Researcher: A tyrosine on a strand, flanked by isoleucines and a valine and ringed by charged loops, marks this site on a DNA-binding protein from Nitrospirota.

The target is: MTDNLKIRTAVIFAFFLLLSPFSSAYAESDIKEGYDENTEITIKGTVTEIIHVKRGPVILRVKTSGKSYTVVTAPHRYLSGEAITFNTDSLMEITGSKYFGRDGNLYIIGRQIKDLTTGKTIMLRDSSCKPLWRNHRMHDRRLP

The starting nanobody, numbered sequentially along its chain, is: EVQLVESGGGLVQAGGSLRLSCVASGIGASTLFSAWYRQPPGNERDWVATIILADKSYADSVKGRFTVSRDNAKNTLYLQMNSLEPEDTATYYCWDILKKIWGQGTLVTVSS

Here is the predicted structure of the unmutated complex.
């Protein structure tokens, strides 16, 4: 009499990985980088200057009727990965966190930019105001 | 008129620490959009660190050893330099990104 072979048991718990959020905190404690949603405003104005910063964000100078704003956007690598180029004289609608500097100047940490010249909408931060270039899922696809 | 004045440079042994200061003065002076650069003897000016509002970034050669910061009340930019190496020998400059103004520089010499 030959003994029966043992049935191989495979324990498969594959389905739960699809439901887990990407849990890399990228230290959730650091992720708004000075953004304060309680100061959020929307402005419409014309780009007068584009400032590139070494390993830093692209900065826009934006003139509205009677005021000028300095707008912090995103790192060049993020913008390039999204095929985003800014141009002087472009009319833009910018939503972001307003900061009034001790130097008397107006600053905005950008969340969303609508380029009213091209019709393109540019997202810089998610609905929780976290920078999109630091979202690990998007960072892995768009930024090194 | 806006002026940037660096200080805190000097001679230090390898492995040592220094803190550089950059005082921004004059009407409209600000450290909100600032950077540190350095110029090694006989070489071009190299980027070291940037601080824009709360966002900080560093050259790979100084990451983990150097820290940029500011004191808004004193309108002063700082560069804390730890674990100094002879290759860190340079004149260090602060840079106002928006006004495109350099300071006069402060010399750091790191001896072995």
């Amino acid at each position: 009499m030959t003994d029966n072979l043992k049935i191989r048991t495979a324990v498969i718990f594959a389905f739960f990985l699809l439901l887990s959020p990407f849990s890399s905190a990228y230290a959730e404690s650091d992720i708004k980088e000075g953004y304060d949603e309680n100061t959020e405003i929307t402005i419409k104005g014309t780009v007068t200057e584009i400032i590139h910063v070494k390993r830093g964000p692209v900065i826009l100078r934006v003139k509205t009727s009677g005021k000028s704003y300095t707008v912090v956007t995103a790192p060049h690598r993020y913008l390039s990965g999204e095929a985003i180029t800014f141009n002087t004289d472009s009319l833009m609608e910018i939503t972001g966190s307003k900061y009034f500097g001790r130097d008397g100047n107006l600053y905005i940490i950008g969340r969303q930019i609508k380029d009213l010249t091209t019709g393109k909408t540019i997202m810089l931060r998610d609905s929780s105001c976290k920078p999109l270039w630091r979202n690990h899922r998007m960072h892995d696809r768009r930024l090194p | 008129e806006v002026q940037l004045v660096e200080s805190g440079g000097g001679l230090v042994q390898a492995g040592g620490s220094l803190r550089l200061s950059c005082v921004a003065s004059g009407i409209g002076a600000s450290t909100l959009f600032s950077a540190w650069y350095r110029q090694p003897p006989g070489n071009e000016r190299d980027w070291v660190a940037t601080i824009i509002l709360a966002d900080k970034s560093y050259a790979d050669s100084v990451k983990g050893r150097f820290t940029v910061s500011r004191d808004n009340a004193k309108n002063t930019l700082y560069l804390q330099m730890n674990s100094l190496e002879p290759e860190d020998t340079a004149t260090y400059y602060c840079w106002d990104i928006l006004k495109k103004i350099w300071g006069q520089g402060t010399l750091v010499t790191v001896s072995s």

How do they meet?

Modeller: Every structure and outcome here is computed, and no affinity is measured. The binder's CDR1 and CDR2 loops cover that tyrosine, Tyr107, and nearby Tyr99, Ile59 and Val72. CDR3 reaches target Val53, Thr70 and Glu49, while framework Trp47 lies against target Lys54 and Arg55. Each candidate is built on the best design so far, the baseline.

Researcher: Tell me if G28L/F33L/S57D/Y58W compromises binding.

Modeller: It doesn't; predicted binding strengthens, making this the baseline. In CDR1, Leu28 rests on target Asp103, and Ser30 gains a hydrogen bond there. Leu33 keeps only Tyr107, giving up phenylalanine's reach to Ile59, Thr70 and Val72. In CDR2, Asp57 loses serine's bond to the target's Arg55 backbone, and Trp58 only grazes that arginine. No single replacement can take the credit.

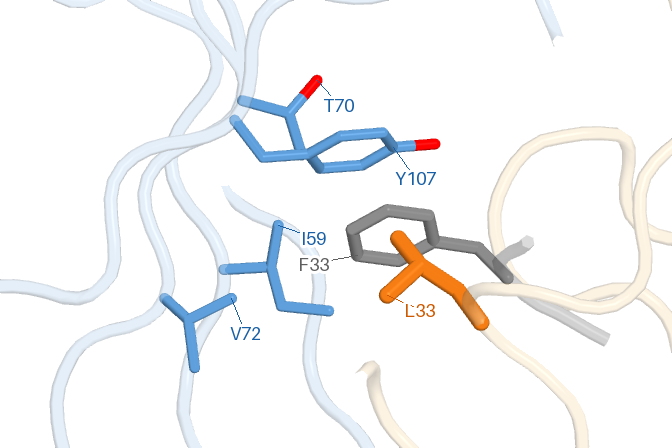
F33L near target Ile59, Thr70, Val72 and Tyr107, with the old side chain gray, the new orange and the target blue. Throughout, dashed lines are the polar contacts of just the one model drawn; only those that persist from model to model count as bonds in the text.

Researcher: Would L28G/T31N/L33F/W58Y strengthen the binder's grip?

Modeller: No, the predicted grip weakens. Gly28 largely lets go of target Asp103, Asn31 makes no lasting contact, and Tyr58 stays marginal. Phe33 recovers its wider reach across the target's strands, so touching more residues need not mean a better fit.

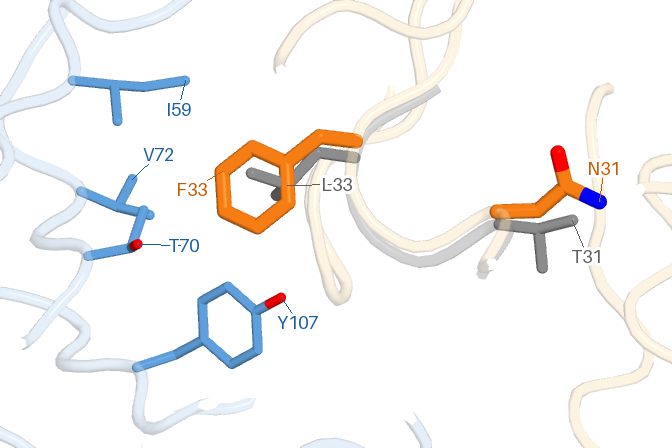
L33F and T31N, with target Ile59, Thr70, Val72 and Tyr107.

Researcher: Does L28F/L33V/L53I/I97S compromise binding relative to the baseline?

Modeller: Yes, severely, in the prediction. Each new side chain keeps its predecessor's partners, but binder Ser30 loses its bond to Asp103 and Trp47 leaves Lys54. Branching near the backbone in Val33 and Ile53 may fit Tyr107 poorly, and polar Ser97 offers target Val53 less nonpolar surface.

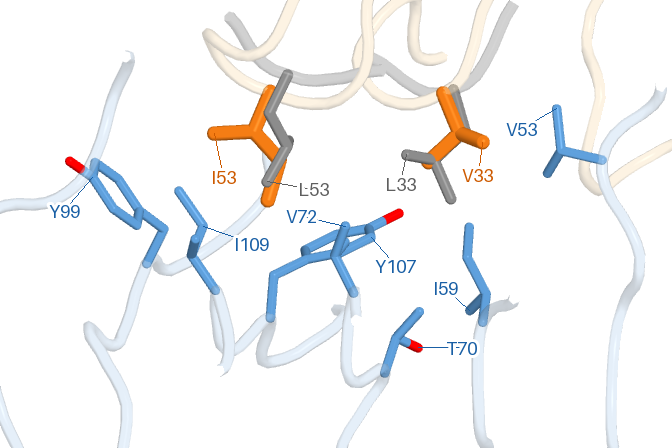
L53I and L33V, with target Val72, Tyr99, Tyr107 and Ile109.

Researcher: Tell me if L28H/L33I/I52T/L53M compromises binding.

Modeller: Yes, predicted binding is far worse, and no reliable pose emerges. The baseline's Ile52 covers target Val53, Pro57 and Val72, while Leu33 and Leu53 share Tyr107. Disturbing them together plausibly undoes the hydrophobic centre.

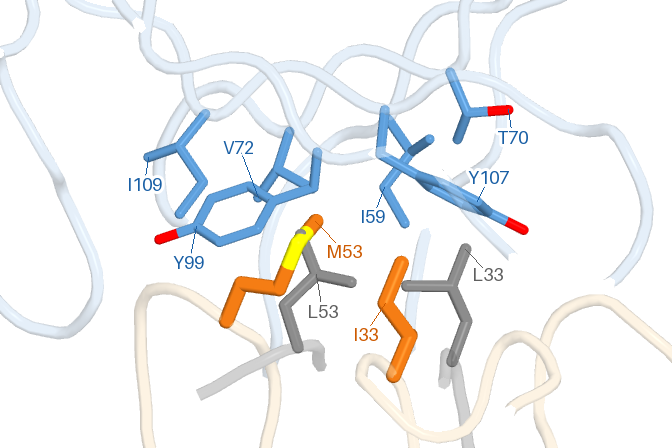
L53M and L33I, with target Tyr99, Tyr107 and Ile109.

Researcher: Would L28Q/L32M/L33Y/I52M tighten the grip?

Modeller: No, it is expected to loosen greatly, with the binder's placement uncertain. The baseline's Leu32 sits against target Tyr99, Gly101 and Tyr107. Methionines at 32 and 52 preserve hydrophobicity but change shape, and Tyr33 adds bulk and a hydroxyl, any of which could matter.

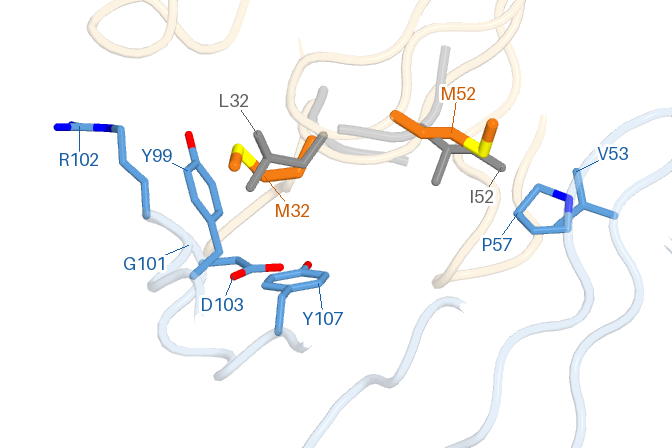
I52M and L32M, with target Val53, Pro57, Tyr99 and Tyr107.

Researcher: Does A29V/L32I/L33F/L53N compromise binding against the baseline?

Modeller: Yes, the computed loss is large, and the pose is again unresolved. Binder Ala29 has no steady partner to lose, but the leucines all touch target Tyr107. Asn53 is a suspect, putting a polar amide where leucine also covers Tyr99 and Ile109.

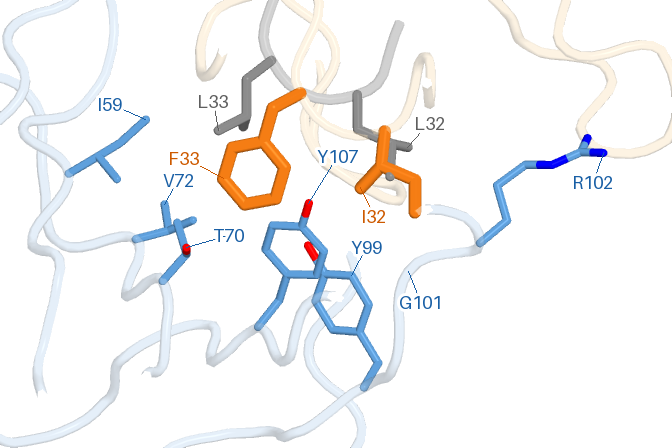
L32I and L33F, with target Ile59, Tyr99, Gly101 and Tyr107.

Researcher: Tell me if S30K/L32F/L53M/D57E compromises binding.

Modeller: Yes, the prediction falls sharply. Lys30 forfeits serine's hydrogen bond to target Asp103 and forms no salt bridge, despite the opposite charges. Phe32 keeps Tyr107 but loses Tyr99 and Gly101. Met53 adds Val72 and Glu57 stays peripheral, which points toward CDR1 as the trouble.

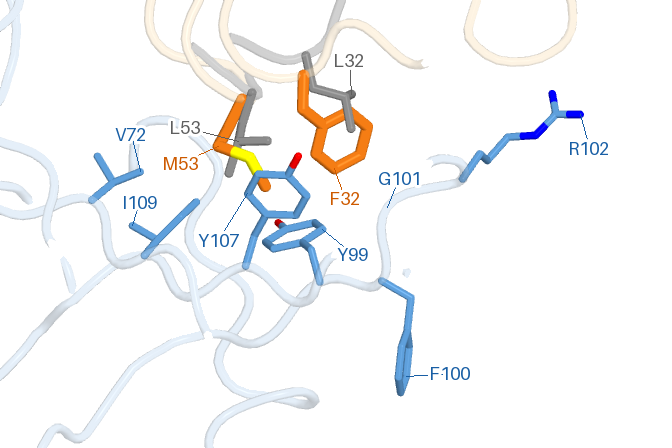
L53M and L32F, with target Val72, Tyr99, Gly101 and Tyr107.

Researcher: Would L28R/S30T/T50G/D57S strengthen the grip?

Modeller: No, the modelled grip is much weaker, with no dependable pose. The baseline's Leu28 and Ser30 meet target Asp103, whereas Thr50 and Asp57 only brush the loop around Lys54. Gly50 might make CDR2 floppier, but the contacts don't identify a cause.

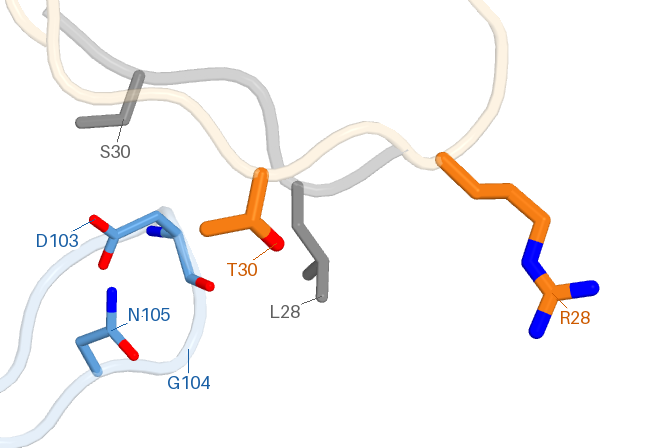
S30T and L28R laid onto the earlier pose, with target Asp103, Gly104 and Asn105.

Researcher: Does L28G/S30T/A54V/D55M compromise binding relative to the baseline?

Modeller: No, it's a predicted improvement and becomes the baseline. Gly28 gives up packing on target Asp103, but Thr30 keeps the hydrogen bond. Val54 adds Tyr99 to alanine's contact with Glu33, and Met55 reaches Pro57 and Val72, where aspartate only skimmed Arg134. The pose shifts, and binder Thr50 bonds to the Lys54 backbone. Extra nonpolar surface on CDR2 probably helps.

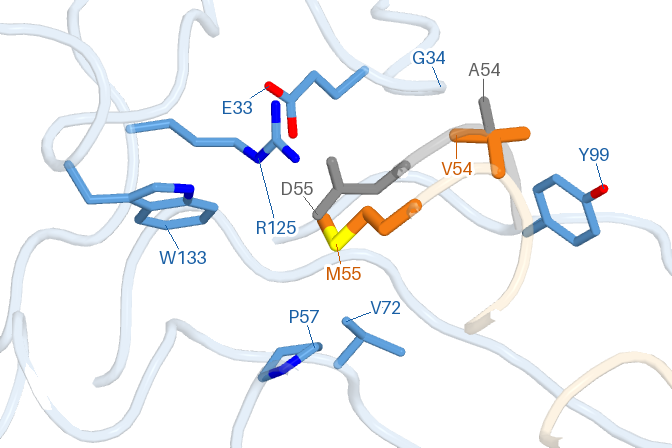
D55M and A54V, with target Glu33, Pro57, Val72 and Tyr99.

Researcher: Tell me if K56I compromises binding.

Modeller: It doesn't; computed binding strengthens, and Ile56 joins the baseline. Neither side chain at this CDR2 position steadily touches the target, so the effect looks indirect, perhaps through loop shape or the removed positive charge. The binder resettles, with Met55 moving from target Val72 to Glu33.

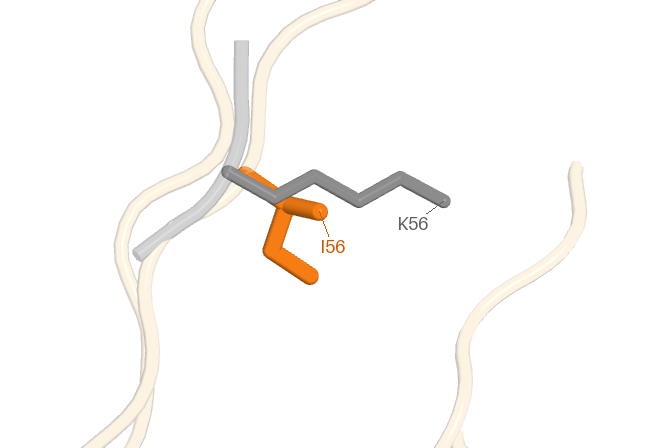
K56I, with no target residue close enough to draw.

Researcher: Would T30N/L33F/I52V/W58Y improve the grip?

Modeller: No, it is predicted to be far weaker. The baseline's Thr30 now bonds to target Asp103 and Tyr107; Asn30 keeps only Asp103. Shorter Val52 loses Val72, and Tyr58 lacks Trp58's backbone bond to Arg55. Phe33 spreads across the strands while binder Leu32 leaves Tyr99 and Gly101, suggesting that the ring may displace CDR1.

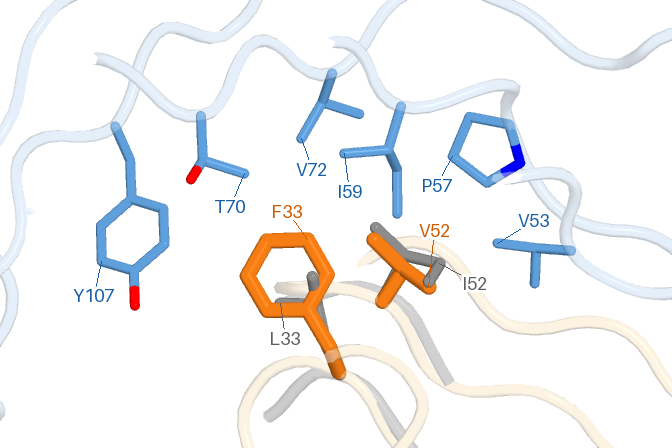
L33F and I52V, with the old binder laid onto the new pose beside target Pro57, Ile59, Val72 and Tyr107.

Researcher: Does L33I/T50V/V54F/L98F compromise binding against the baseline?

Modeller: Yes, heavily, by the prediction. Ile33 loses target Ile59 and Tyr107, and Val50 lacks the hydroxyl for bonding to the Lys54 backbone. Phe54 trades Tyr99 for Gly34 and Ile109, while Phe98 adds Ile51 and Arg61. The pose moves and binder Thr30 loses its hydrogen bonds, so the new packing seems a poor exchange.

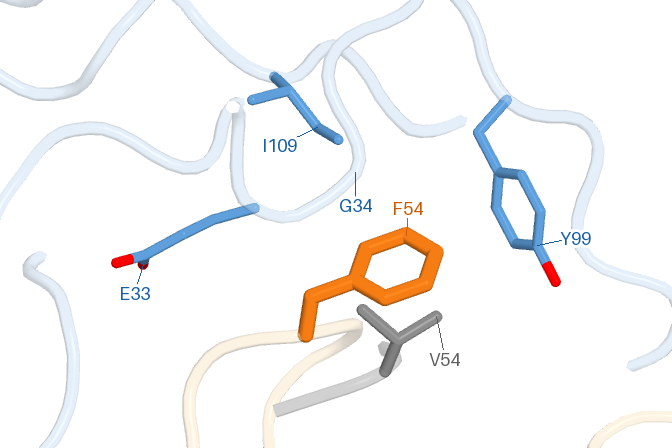
V54F, with target Glu33, Gly34, Tyr99 and Ile109.

Researcher: Tell me if L33F/T50N/L53F/I97T compromises binding.

Modeller: Yes, expected binding drops steeply. Asn50, Phe53 and Thr97 retain the old partners, and Phe33 adds some. Yet binder Gly28 loses its backbone bond to target Asn105, and Thr30 its bonds to Asp103 and Tyr107. The added rings may crowd Tyr107 and push CDR1 aside.

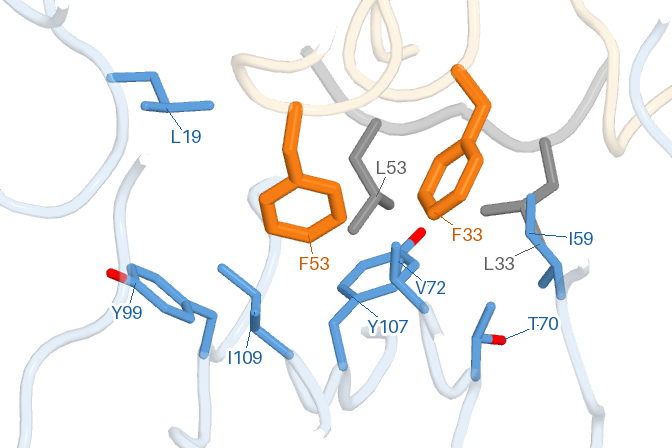
L53F and L33F, with target Ile59, Val72, Tyr99 and Tyr107.

Researcher: Would T30S/V54A/M55D/W58Y strengthen the grip?

Modeller: No, the modelled grip weakens. Ser30 keeps target Asp103 but loses the Tyr107 bond, Ala54 no longer reaches Tyr99, and Tyr58 drops the backbone bond to Arg55. Asp55 gains a salt bridge to Arg134, which apparently cannot compensate.

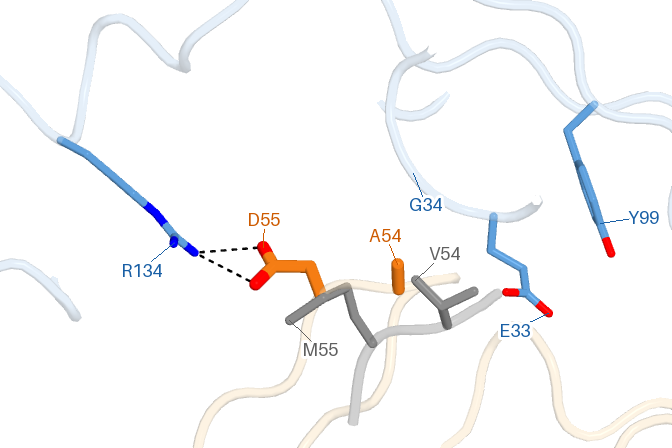
V54A and M55D, with target Glu33, Tyr99 and Arg134.

Researcher: Does T30S/L33F/M55D/D57S compromise binding relative to the baseline?

Modeller: Yes, the predicted loss is large. Asp55 now sits near target Glu33, a likely repulsion. Ser57 swaps aspartate's salt bridge with Arg55 for a hydrogen bond to its backbone. Phe33 again reaches farther, while Ser30 lacks the Tyr107 bond and Gly28 loses Asn105.

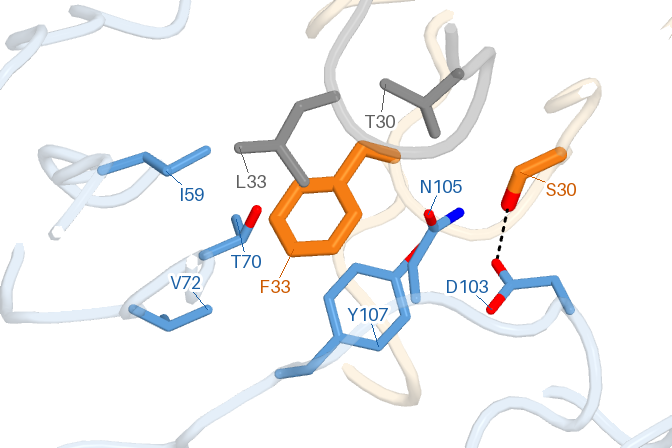
L33F and T30S, with target Ile59, Asp103, Asn105 and Tyr107.

Researcher: Tell me if T50Y/I52T/D57W/I97E compromises binding.

Modeller: Yes, it is computed to be far worse, with no trustworthy pose. Bulky rings replace the small polar residues that hold target Lys54 and Arg55. Thr52 brings polarity to the contact with Pro57 and Val72, and Glu97 brings charge to the one with Val53. Any could contribute.

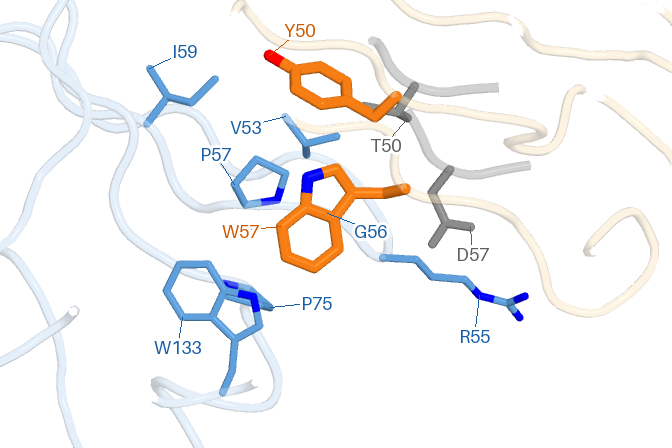
D57W and T50Y, with target Val53, Arg55, Gly56 and Pro57.

Researcher: Would V54I strengthen the grip?

Modeller: No, predicted binding stays roughly where it is, and Val54 remains. Ile54 keeps target Glu33 and Tyr99, adding Gly34 and a backbone hydrogen bond with Leu143 as the pose shifts. There seems to be room for an extra carbon, but no clear reward.

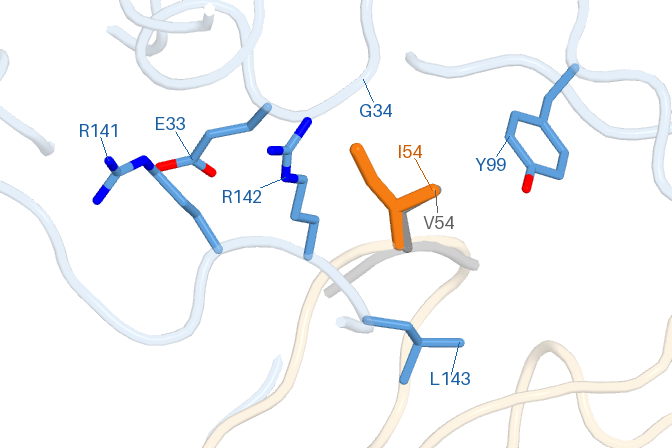
V54I, with target Glu33, Gly34, Tyr99 and Leu143.

Researcher: Does I52S/D57G/L98E/K100R compromise binding against the baseline?

Modeller: Yes, greatly, in the prediction, and no convincing pose remains. Ser52 removes much of the side chain covering target Pro57 and Val72, and Gly57 cannot bridge to Arg55. Glu98 puts charge where leucine rests on Thr70, possibly also repelling Glu49. Arg100 conserves the charge that pairs with Glu49, but cannot be judged separately.

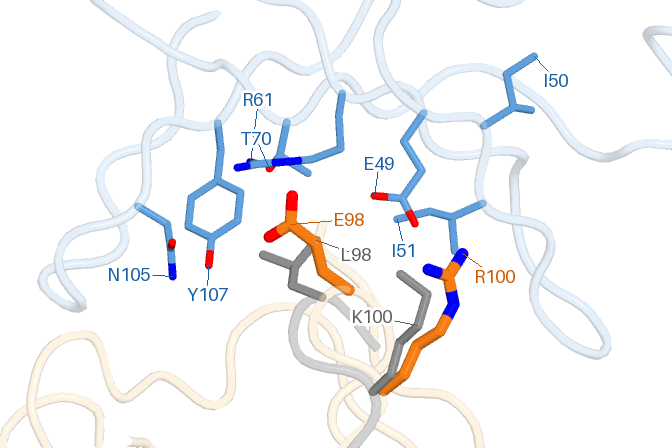
L98E and K100R laid onto the earlier pose, with target Glu49, Arg61 and Thr70.

Researcher: Which design is best overall, and what does this target want?

Modeller: The K56I candidate, whose modelled interface is confident and whose predicted binding far exceeds the start's. It carries S30T/F33L/A54V/D55M/K56I/S57D/Y58W.

Its sequence is: EVQLVESGGGLVQAGGSLRLSCVASGIGATTLLSAWYRQPPGNERDWVATIILVMIDWADSVKGRFTVSRDNAKNTLYLQMNSLEPEDTATYYCWDILKKIWGQGTLVTVSS

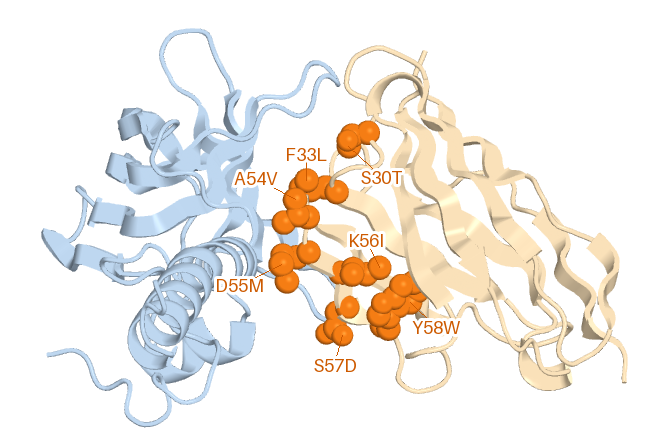
The final complex, with the target pale blue, the binder pale orange and side chains differing from the start as orange spheres.

Modeller: The predictions favor an aliphatic centre: binder Leu32, Leu33 and Leu53 around target Tyr107, Ile52 on Pro57 and Val72, and valine or isoleucine at 54 against Tyr99. They also favor methionine at 55 and, without direct contact, isoleucine at 56.

Around that centre, the favored design uses small polar side chains: Thr30 for target Asp103 and Tyr107, Thr50 for the Lys54 backbone, and Asp57 for Arg55, which binder Trp47 and Trp58 also engage. CDR3 supplies nonpolar Ile97 and Leu98 for target Val53 and Thr70, and a positive charge at 100 for Glu49.

The predictions argue against aromatic rings at binder positions 32, 33 and 53, smaller or polar residues at 52, 97 and 98, and a return to aspartate at 55. Those changes always come with others, so each individual warning is an inference.